# Shaping a nanobody against a bacterial methyltransferase domain

The target is a bacterial protein containing a methyltransferase small domain. Its binding site combines a patch of strand and helix residues with several surrounding loops, and the binder is a nanobody of 125 residues.

Target sequence: MSAEAGQGYTEDSLFDGALRCWQPRAGYRFSVDAVLLGHFSAPRPGDRILDLGAGCGIVSLILAYRWPEVRITALELQPELADLSRLNAEINGFSDRFSVITGDFGLIREQVAAGSFDWVFCNPPYRNPADGRVSTDAVQALARHELQADLPAVARAAAFALRNRGRAVFIYPASRLPGLIFTMKNHGLEPKRLQSIHSYPGGEGKLVLLEAVKGGGVEMKLLPPFSIYQEAGGVYTPAMATRYRK

Starting nanobody: EVQLVESGGGLVQPGGSLRLSCAASRFVFSNYYMYWVRQAPGKGLEWVSEIEQDGGSTKYPDSVKGRFTISRDNAKNTLYLQMNSLRPEDTAVYYCAAADALSRSLLGGGEFEYRGQGTLVTVSS

Here is the predicted structure of the unmutated complex.
Amino acid sequence: MSAEAGQGYTEDSLFDGALRCWQPRAGYRFSVDAVLLGHFSAPRPGDRILDLGAGCGIVSLILAYRWPEVRITALELQPELADLSRLNAEINGFSDRFSVITGDFGLIREQVAAGSFDWVFCNPPYRNPADGRVSTDAVQALARHELQADLPAVARAAAFALRNRGRAVFIYPASRLPGLIFTMKNHGLEPKRLQSIHSYPGGEGKLVLLEAVKGGGVEMKLLPPFSIYQEAGGVYTPAMATRYRK
Amino acid sequence: EVQLVESGGGLVQPGGSLRLSCAASRFVFSNYYMYWVRQAPGKGLEWVSEIEQDGGSTKYPDSVKGRFTISRDNAKNTLYLQMNSLRPEDTAVYYCAAADALSRSLLGGGEFEYRGQGTLVTVSS
């Protein structure tokens, strides 16, 4: 695949230029959710990581950058995005420990060996109802329904791919937290760490980060809330800003 | 208090053009997705355009695609909408709006944190 800057793609960077990522100019583009997900957990040297629905590979790239000794498999349905993920691994020098599978995680049994990963990361797709409409009850109901339809498939894929005691990490709408917990537990993924994500202190949580353990026992840590901005209309919090710097 | 002040509306004949501006102040403009939304007489709000924080991606509904162009100048804290080939059905009050990255990530910015007072565009013979 030949990347052609300025035509249909942009090149973005993180960590003061140390990490480069090509992504489509139009269509799905990564946002703060991928950055937050890539910073939530700490794998150990040699850990095998699966990125479900990797897109351009941004979560995988952040993990590979932050943890030089991890091994990453990115699984992406769309061939164009999978090819971009391969390019992004190559331009950052990660190709020896970062592979990409073009495939459907609904068919995970045909893609990877059972129990072959220590970690699964997933930023489940969100449909953007803004094409031609401002949010309405019907549009919001459709978006909620589509998120619910995808979640059991994600949980099944994660549970299949993880070794016993392996960990699954998700970012997800805070409004849907009860469904997330219910679905994860129904697939043997016990919640262990939960963090709410807010625009600013005192605001409602909008996203959650959840780490769950396959075959884990009860008891969950509810972590301090994470705020992106110092106040409404303000600058990034120091915590958010450091997720973009070396 | 965040301020968004629209300007550039007015009366224009079908087929004409207008350029709307939105002056933003008292917030970190470059951290926000920016929007134009409109409300035609007797109708609800309709999303017209979206632009990313750095201008790297723009989006439009089919009703205006190819005719309208959103842009931003982060150094001047200003959002623009160039409207070409205007039609009578484009008649509406046009609002500048902003949403943070979290709100946008969930449902495409269905609820805007900030919205201006609006500027009226009338397309009539």
């Amino acid at each position: 695949m030949s990347a052609e800057a300025g035509q249909g793609y942009t090149e973005d960077s993180l960590f003061d230029g140390a990490l480069r990522c090509w992504q489509p100019r139009a269509g799905y583009r990564f946002s703060v959710d991928a950055v937050l997900l890539g910073h939530f957990s700490a794998p150990r040297p040699g850990d095998r990581i699966l990125d479900l629905g990797a897109g351009c590979g941004i979560v995988s790239l952040i993990l590979a950058y932050r943890w030089p000794e991890v091994r990453i498999t990115a699984l992406e349905l769309q061939p164009e995005l999978a090819d971009l993920s391969r390019l992004n691994a190559e331009i950052n020098g990660f190709s020896d420990r970062f592979s990409v599978i073009t495939g459907d995680f609904g068919l995970i049994r045909e893609q990877v060996a059972a129990g072959s990963f220590d970690w699964v990361f997933c930023n489940p797709p969100y449909r953007n109802p803004a094409d031609g409409r401002v949010s309405t009850d019907a549009v919001q109901a459709l978006a909620r329904h589509e998120l619910q339809a995808d979640l059991p498939a994600v949980a099944r894929a994660a549970a299949f791919a993880l070794r016993n005691r392996g960990r699954a990490v998700f970012i997800y709408p805070a409004s849907r937290l009860p469904g997330l917990i219910f679905t994860m537990k129904n697939h043997g993924l016990e919640p262990k760490r939960l963090q709410s994500i807010h625009s600013y202190p005192g605001g409602e949580g909008k996203l959650v980060l959840l780490e769950a353990v396959k075959g884990g026992g009860v008891e969950m840590k509810l972590l301090p809330p994470f705020s992106i901005y110092q106040e409404a209309g303000g600058v990034y919090t120091p915590a958010m800003a450091t997720r973009y710097r070396k | 208090e965040v301020q968004l002040v629209e300007s550039g509306g007015g009366l224009v004949q079908p087929g004409g053009s207008l350029r709307l501006s939105c002056a933003a102040s008292r917030f970190v403009f470059s951290n926000y997705y920016m929007y134009w939304v409109r409300q035609a007489p007797g109708k609800g709000l309709e999303w017209v355009s979206e632009i990313e924080q750095d201008g790297g991606s723009t989006k439009y509904p089919d009703s205006v695609k190819g005719r309208f162009t959103i842009s931003r100048d982060n150094a001047k804290n200003t959002l623009y909408l160039q409207m070409n080939s205007l039609r009578p059905e484009d008649t509406a009050v046009y609002y500048c709006a902003a949403a943070d990255a979290l709100s946008r990530s969930l449902l495409g910015g269905g609820e805007f944190e900030y919205r201006g007072q609006g500027t009226l565009v009338t397309v009539s013979s």

Residues are numbered sequentially along each chain, without an antibody numbering scheme. The nanobody's first binding loop, CDR1, lies against target Tyr229 and Gly233. CDR2 meets target Arg25 and Arg29, while CDR3 covers the patch around target Ile197 and Leu207.

All structures and outcomes here are computed predictions, untested by experiment. Each step swaps one or two binder residues in the baseline, the best design so far.

## CDR3 near target Asn128

In the Leu107Ile variant, the predicted interaction with the target is about the same. Binder Leu107 only grazes target Asn128, Gln140 and Ala143, and isoleucine makes no lasting contact. There is probably little to lose here, and the baseline keeps leucine.

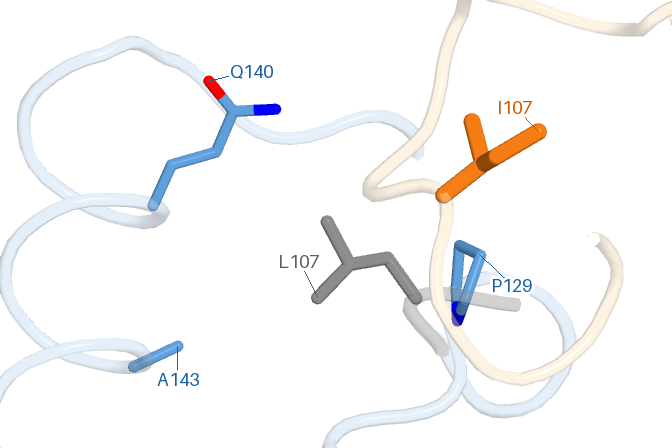
Leu107Ile beside target Pro129, Gln140 and Ala143, with the old side chain gray, the new one orange and target residues blue. Throughout, dashed lines are the polar contacts of just the one model drawn; the text counts only contacts that most of the models share.

In this model, Leu107Gln together with Gly108Glu appears to leave the nanobody better at binding. Position 107 stays peripheral, but where Gly108 merely brushes target Asn128, glutamate rests against target Arg127. The backbone of binder Ala101 also gains a hydrogen bond to target Tyr229. Polar side chains may suit this arginine-bearing surface, although neither swap can take the credit alone. Both enter the baseline.

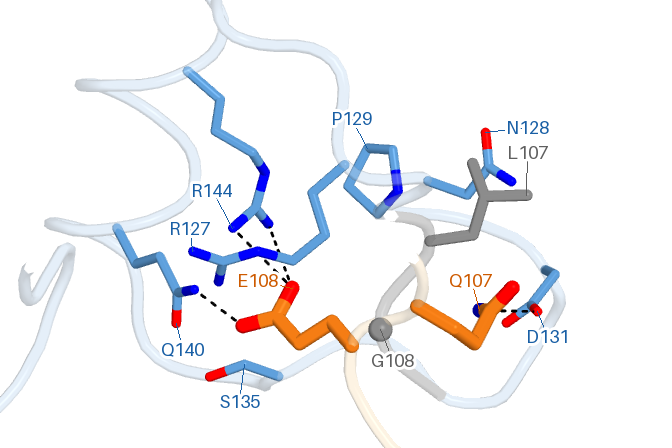
Leu107Gln and Gly108Glu, with target residues including Arg127, Asn128 and Gln140.

## CDR2 and target Arg29

As for Ser57Asp, the binder ends up with far worse predicted binding. Serine hydrogen-bonds to the backbone of target Arg25 and lies against Arg29, whereas the variant cannot be placed reliably. Nearby arginines might seem to invite an acid, but size and hydrogen-bond geometry may matter more. Serine stays.

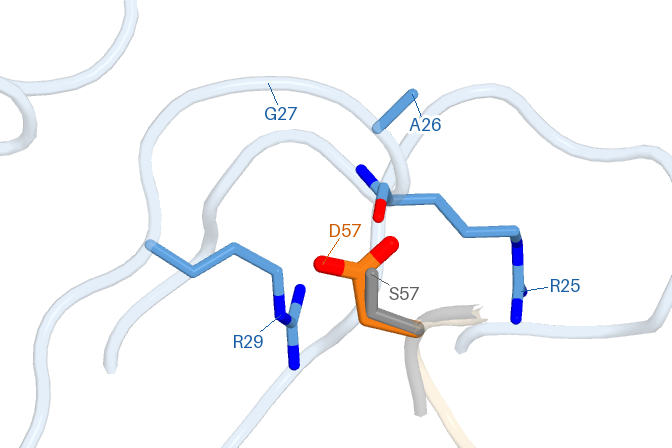
Ser57Asp laid onto the baseline pose, near target Arg25, Ala26, Gly27 and Arg29.

Introducing Glu52Asn is expected to lower binding sharply. Binder Glu52 forms a salt bridge with target Arg29, and the variant has no dependable binding position. Asparagine is shorter and neutral, so it presumably cannot replace that pairing. The baseline retains glutamate.

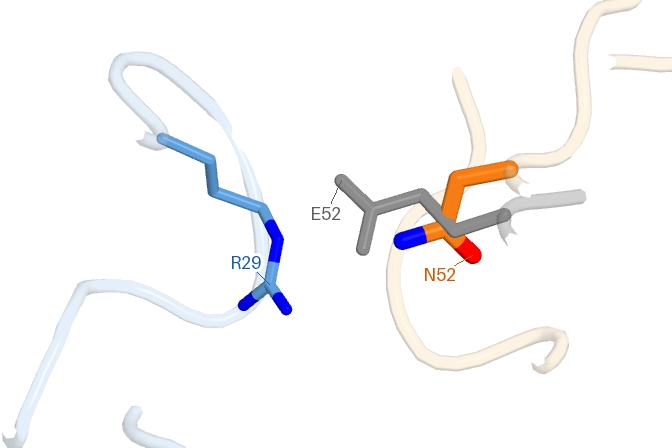
Glu52Asn beside target Arg29.

## The CDR3 and CDR2 contact surfaces

Compared with the baseline, the Gly110Asp variant ranks lower for predicted binding and is set aside. Glycine has no stable target contact, and aspartate only skims target Thr136. Elsewhere, binder Trp47 gains contact with target Val134, but binder Ala101 loses its bond to target Tyr229 and binder Glu113 its salt bridge to target Lys206. Replacing a flexible glycine may shift the loop.

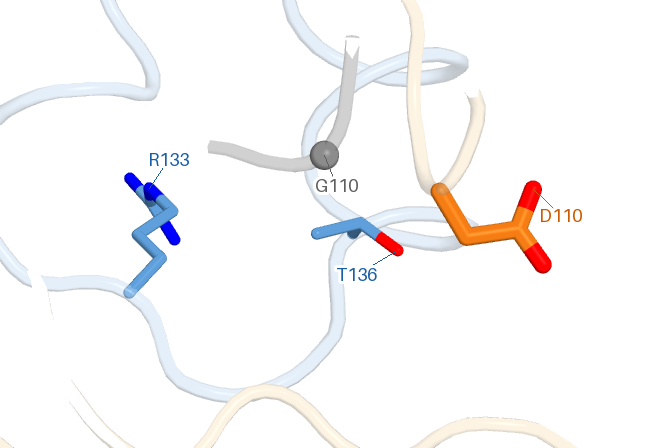
Gly110Asp near target Arg133 and Thr136.

In the Leu102Thr variant, the modelled interaction is greatly weakened. Binder Leu102 nestles against target Ile197, His198, Ser199, Lys206 and Leu207, but with threonine no convincing complex emerges. A smaller, more polar side chain probably covers this patch poorly, and leucine remains.

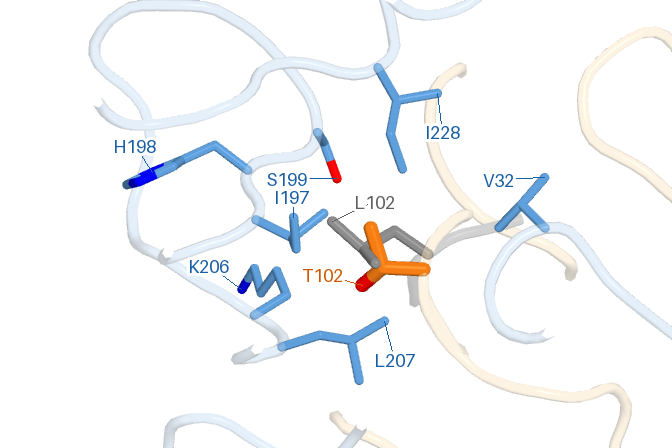
Leu102Thr among target residues including Ile197, Lys206 and Leu207.

Lys59Tyr combined with Leu102Val appears, in the model, to leave the nanobody far worse at binding. In the baseline, Lys59 hydrogen-bonds to target Gln140 and Leu102 covers its patch, while the variant's placement is uncertain. Valine may be too short despite being hydrophobic, but the paired swaps prevent assigning blame. Neither is kept.

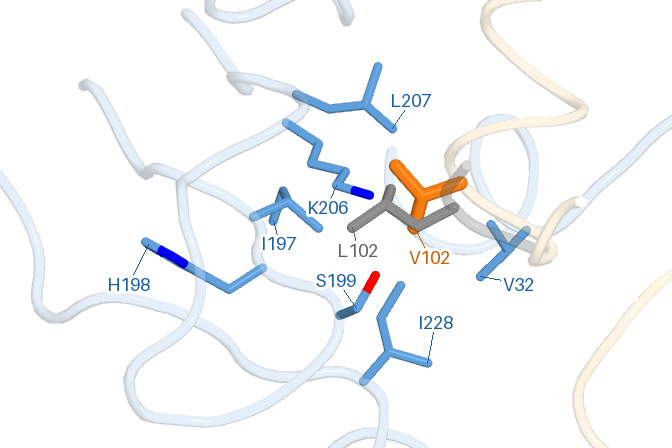
Leu102Val with target residues including Val32, Ile197 and Leu207.

With Lys59His alone, predicted binding ends up worse. Histidine exchanges the hydrogen bond to target Gln140 for contact with target Ala26 and Gly27. Binder Trp47 picks up target Val134, but binder Ser103 and Glu113 both lose their links to target Lys206. The new packing apparently does not repay the lost polar contacts, so lysine stays.

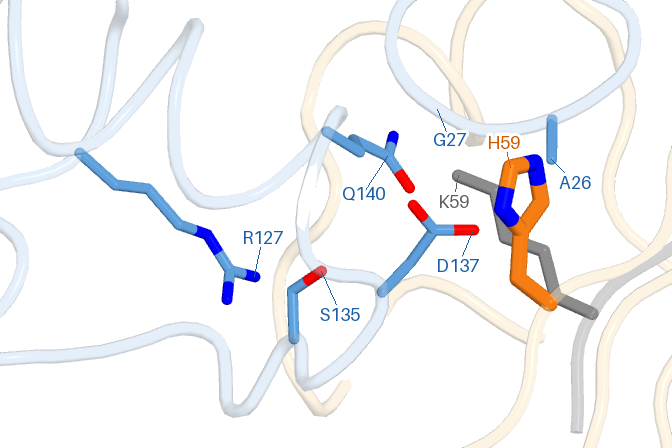
Lys59His with target residues including Ala26, Gly27 and Gln140.

Introducing Leu102Tyr is predicted to reduce binding severely, and the swap is dropped. Leucine's fit against target Ile197 and Leu207 gives way to a poorly defined complex. Since both a large aromatic residue and the small threonine fare badly, this patch seems to select for leucine's size and shape.

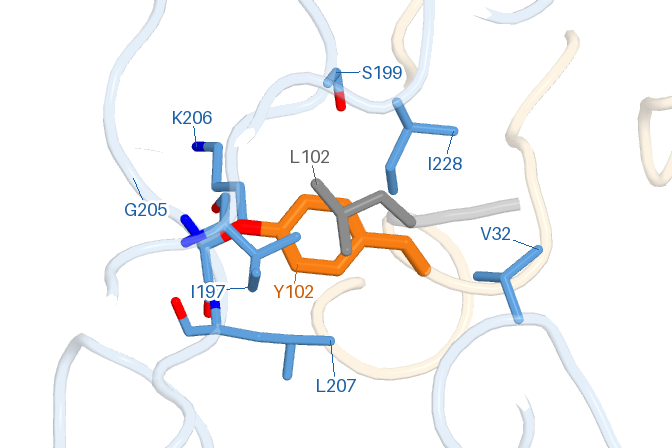
Leu102Tyr amid target residues including Ile197, Gly205 and Leu207.

Set against the baseline, the Glu108Phe variant ranks lower for computed binding. The ring keeps contact with target Arg127 and adds Ala143 and Arg144, while binder Glu113 loses its salt bridge to target Lys206. Touching more residues need not help, and an acid may simply suit these arginine-rich surroundings better. Glu108 is retained.

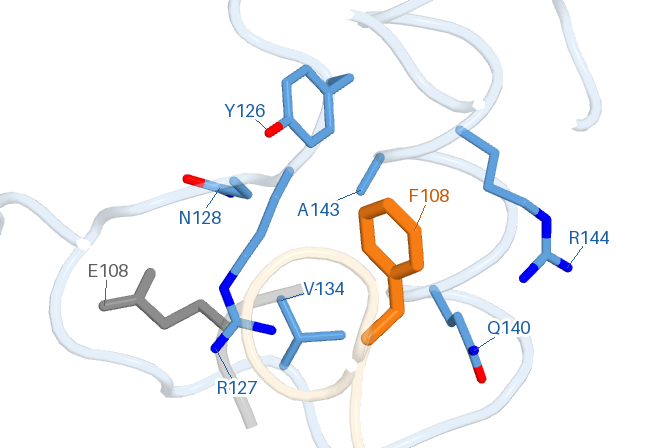
Glu108Phe, with the baseline binder laid onto the new pose, near target Arg127, Ala143 and Arg144.

In the Ser57Thr variant, the predicted interaction is much weaker. Threonine keeps a hydroxyl that could in principle bond to the backbone of target Arg25, as serine does, yet no trustworthy arrangement results. Together with Ser57Asp, this suggests little room for a larger side chain. The baseline is unchanged.

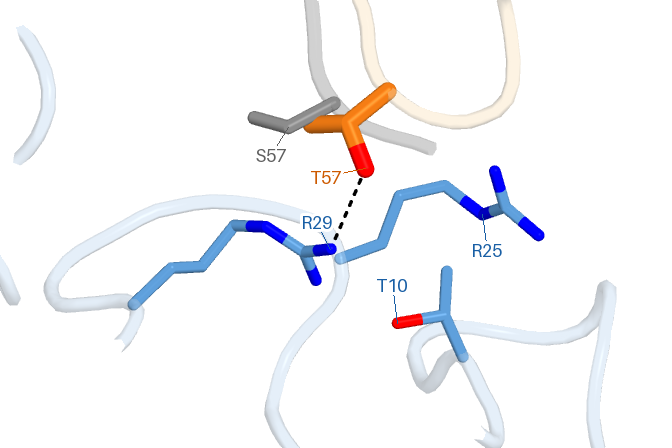
Ser57Thr beside target Thr10, Arg25 and Arg29.

## CDR1 and the CDR3 patch

In this model, Asn31Ile with Leu106Asp appears to make binding far worse. In the baseline, Asn31 touches target Tyr229, while Leu106 lies against target Tyr126, Pro173, Lys206 and Leu207 and shares a backbone hydrogen bond with target Asn128. The variant finds no clear seat on the target. Burying a charge at position 106 is a plausible cost, but neither swap is tested alone, and both are discarded.

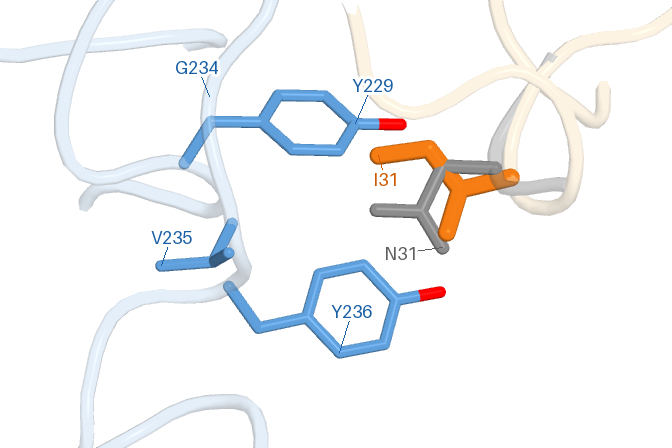
Asn31Ile laid onto the baseline pose, near target Tyr229, Gly234, Val235 and Tyr236.

As for Val28His, the nanobody is predicted to bind about as well as before. Either residue makes a backbone-to-backbone hydrogen bond with target Gly233 and touches Gly234 and Val235. Binder Asn31 trades packing for a backbone bond to target Tyr229, and binder Tyr32 gains contacts with target Tyr229 and Gly234. Reliance on the backbone may explain the tolerance at position 28. Valine stays.

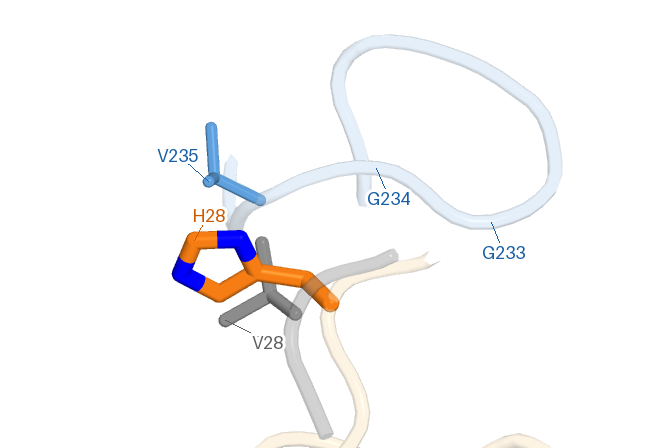
Val28His alongside target Gly233, Gly234 and Val235.

## CDR3 around target Tyr126 and Lys206

Introducing Ser105Leu is expected to raise binding. Serine only brushes target Ser31, Asp33, Tyr126, Arg127 and Leu207, whereas leucine settles against Asp33 and Tyr126, probably filling underused space. The gain comes although binder Leu102 loses contact with target Ile197, and binder Ser103 and Glu113 release target Lys206. Loss of the Glu113 salt bridge is therefore a doubtful explanation for the earlier declines. Leu105 joins the baseline.

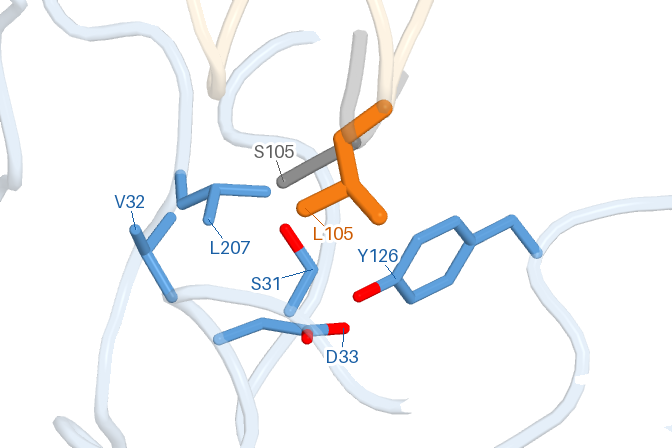
Ser105Leu with target residues including Ser31, Asp33 and Tyr126.

Compared with this new baseline, the Glu113Asp variant ranks higher for predicted binding and is carried forward. Neither acid holds a persistent target contact in this background, so direct contacts do not explain the result. Binder Leu102 regains target Ile197 and binder Leu105 adds target Ser31, which hints at an indirect adjustment of the loop.

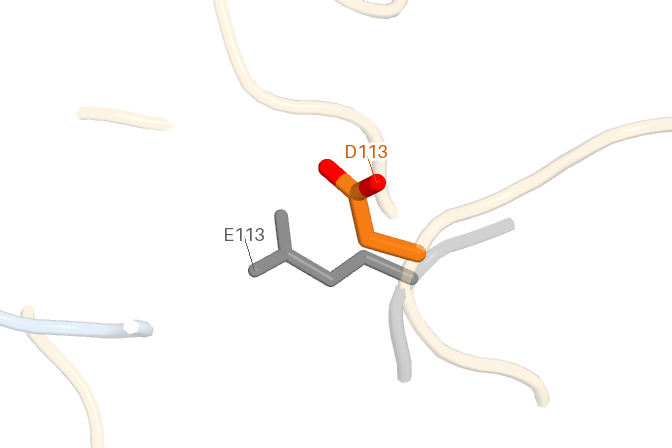
Glu113Asp, with no target residue close enough to be drawn.

In the variant carrying Asp100Tyr and Leu102Arg, the computed interaction is drastically weakened. Binder Asp100 ordinarily hydrogen-bonds to target Ser199 and touches Tyr229, while binder Leu102 covers the patch that includes target Ile197, Leu207 and Ile228. The variant yields no credible complex. Added bulk or altered charge at either position could be responsible, and neither swap is adopted.

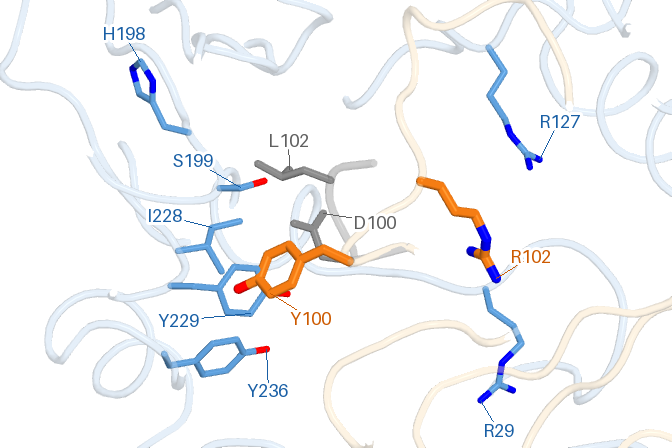
Asp100Tyr and Leu102Arg laid onto the baseline pose, near target His198, Ser199, Ile228 and Tyr229.

## The interface as a whole

The best design in the series carries Ser105Leu, Leu107Gln, Gly108Glu and Glu113Asp. Its predicted binding ranks far above that of the start, and its interface is modelled with moderate confidence.

Final nanobody: EVQLVESGGGLVQPGGSLRLSCAASRFVFSNYYMYWVRQAPGKGLEWVSEIEQDGGSTKYPDSVKGRFTISRDNAKNTLYLQMNSLRPEDTAVYYCAAADALSRLLQEGGEFDYRGQGTLVTVSS

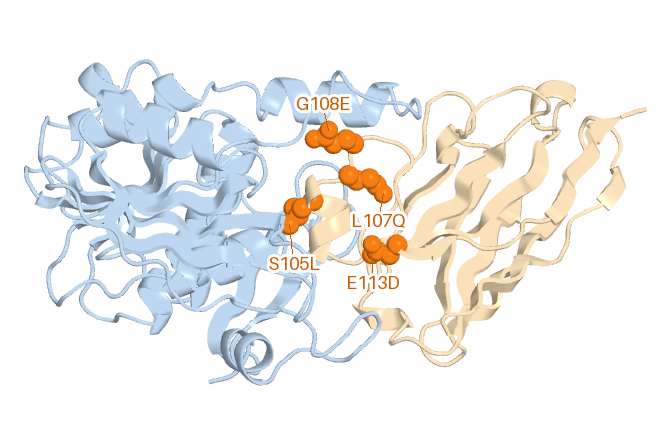
The final complex, with the target pale blue, the binder pale orange and side chains that differ from the start as orange spheres.

The predictions favor a binder with a hydrophobic CDR3 core: Leu102 against target Ile197 and Leu207, Leu105 against target Asp33 and Tyr126, and, on less direct evidence, Leu106 against target Tyr126 and Pro173. Around it they favor polar residues. These include Glu52 paired with target Arg29, a small Ser57 at the backbone of target Arg25, lysine over histidine at 59, and aspartate over glutamate at 113. Binder Glu108 forms a salt bridge with target Arg176 in the final model, and binder Asp100 keeps its bond to target Ser199. CDR1 holds the backbone of target Gly233 with either valine or histidine at position 28.

The same predictions argue against replacing binder Leu102 with smaller polar or bulky residues, enlarging Ser57, removing the charge at 52, placing phenylalanine at 108, or exchanging Gly110 for aspartate.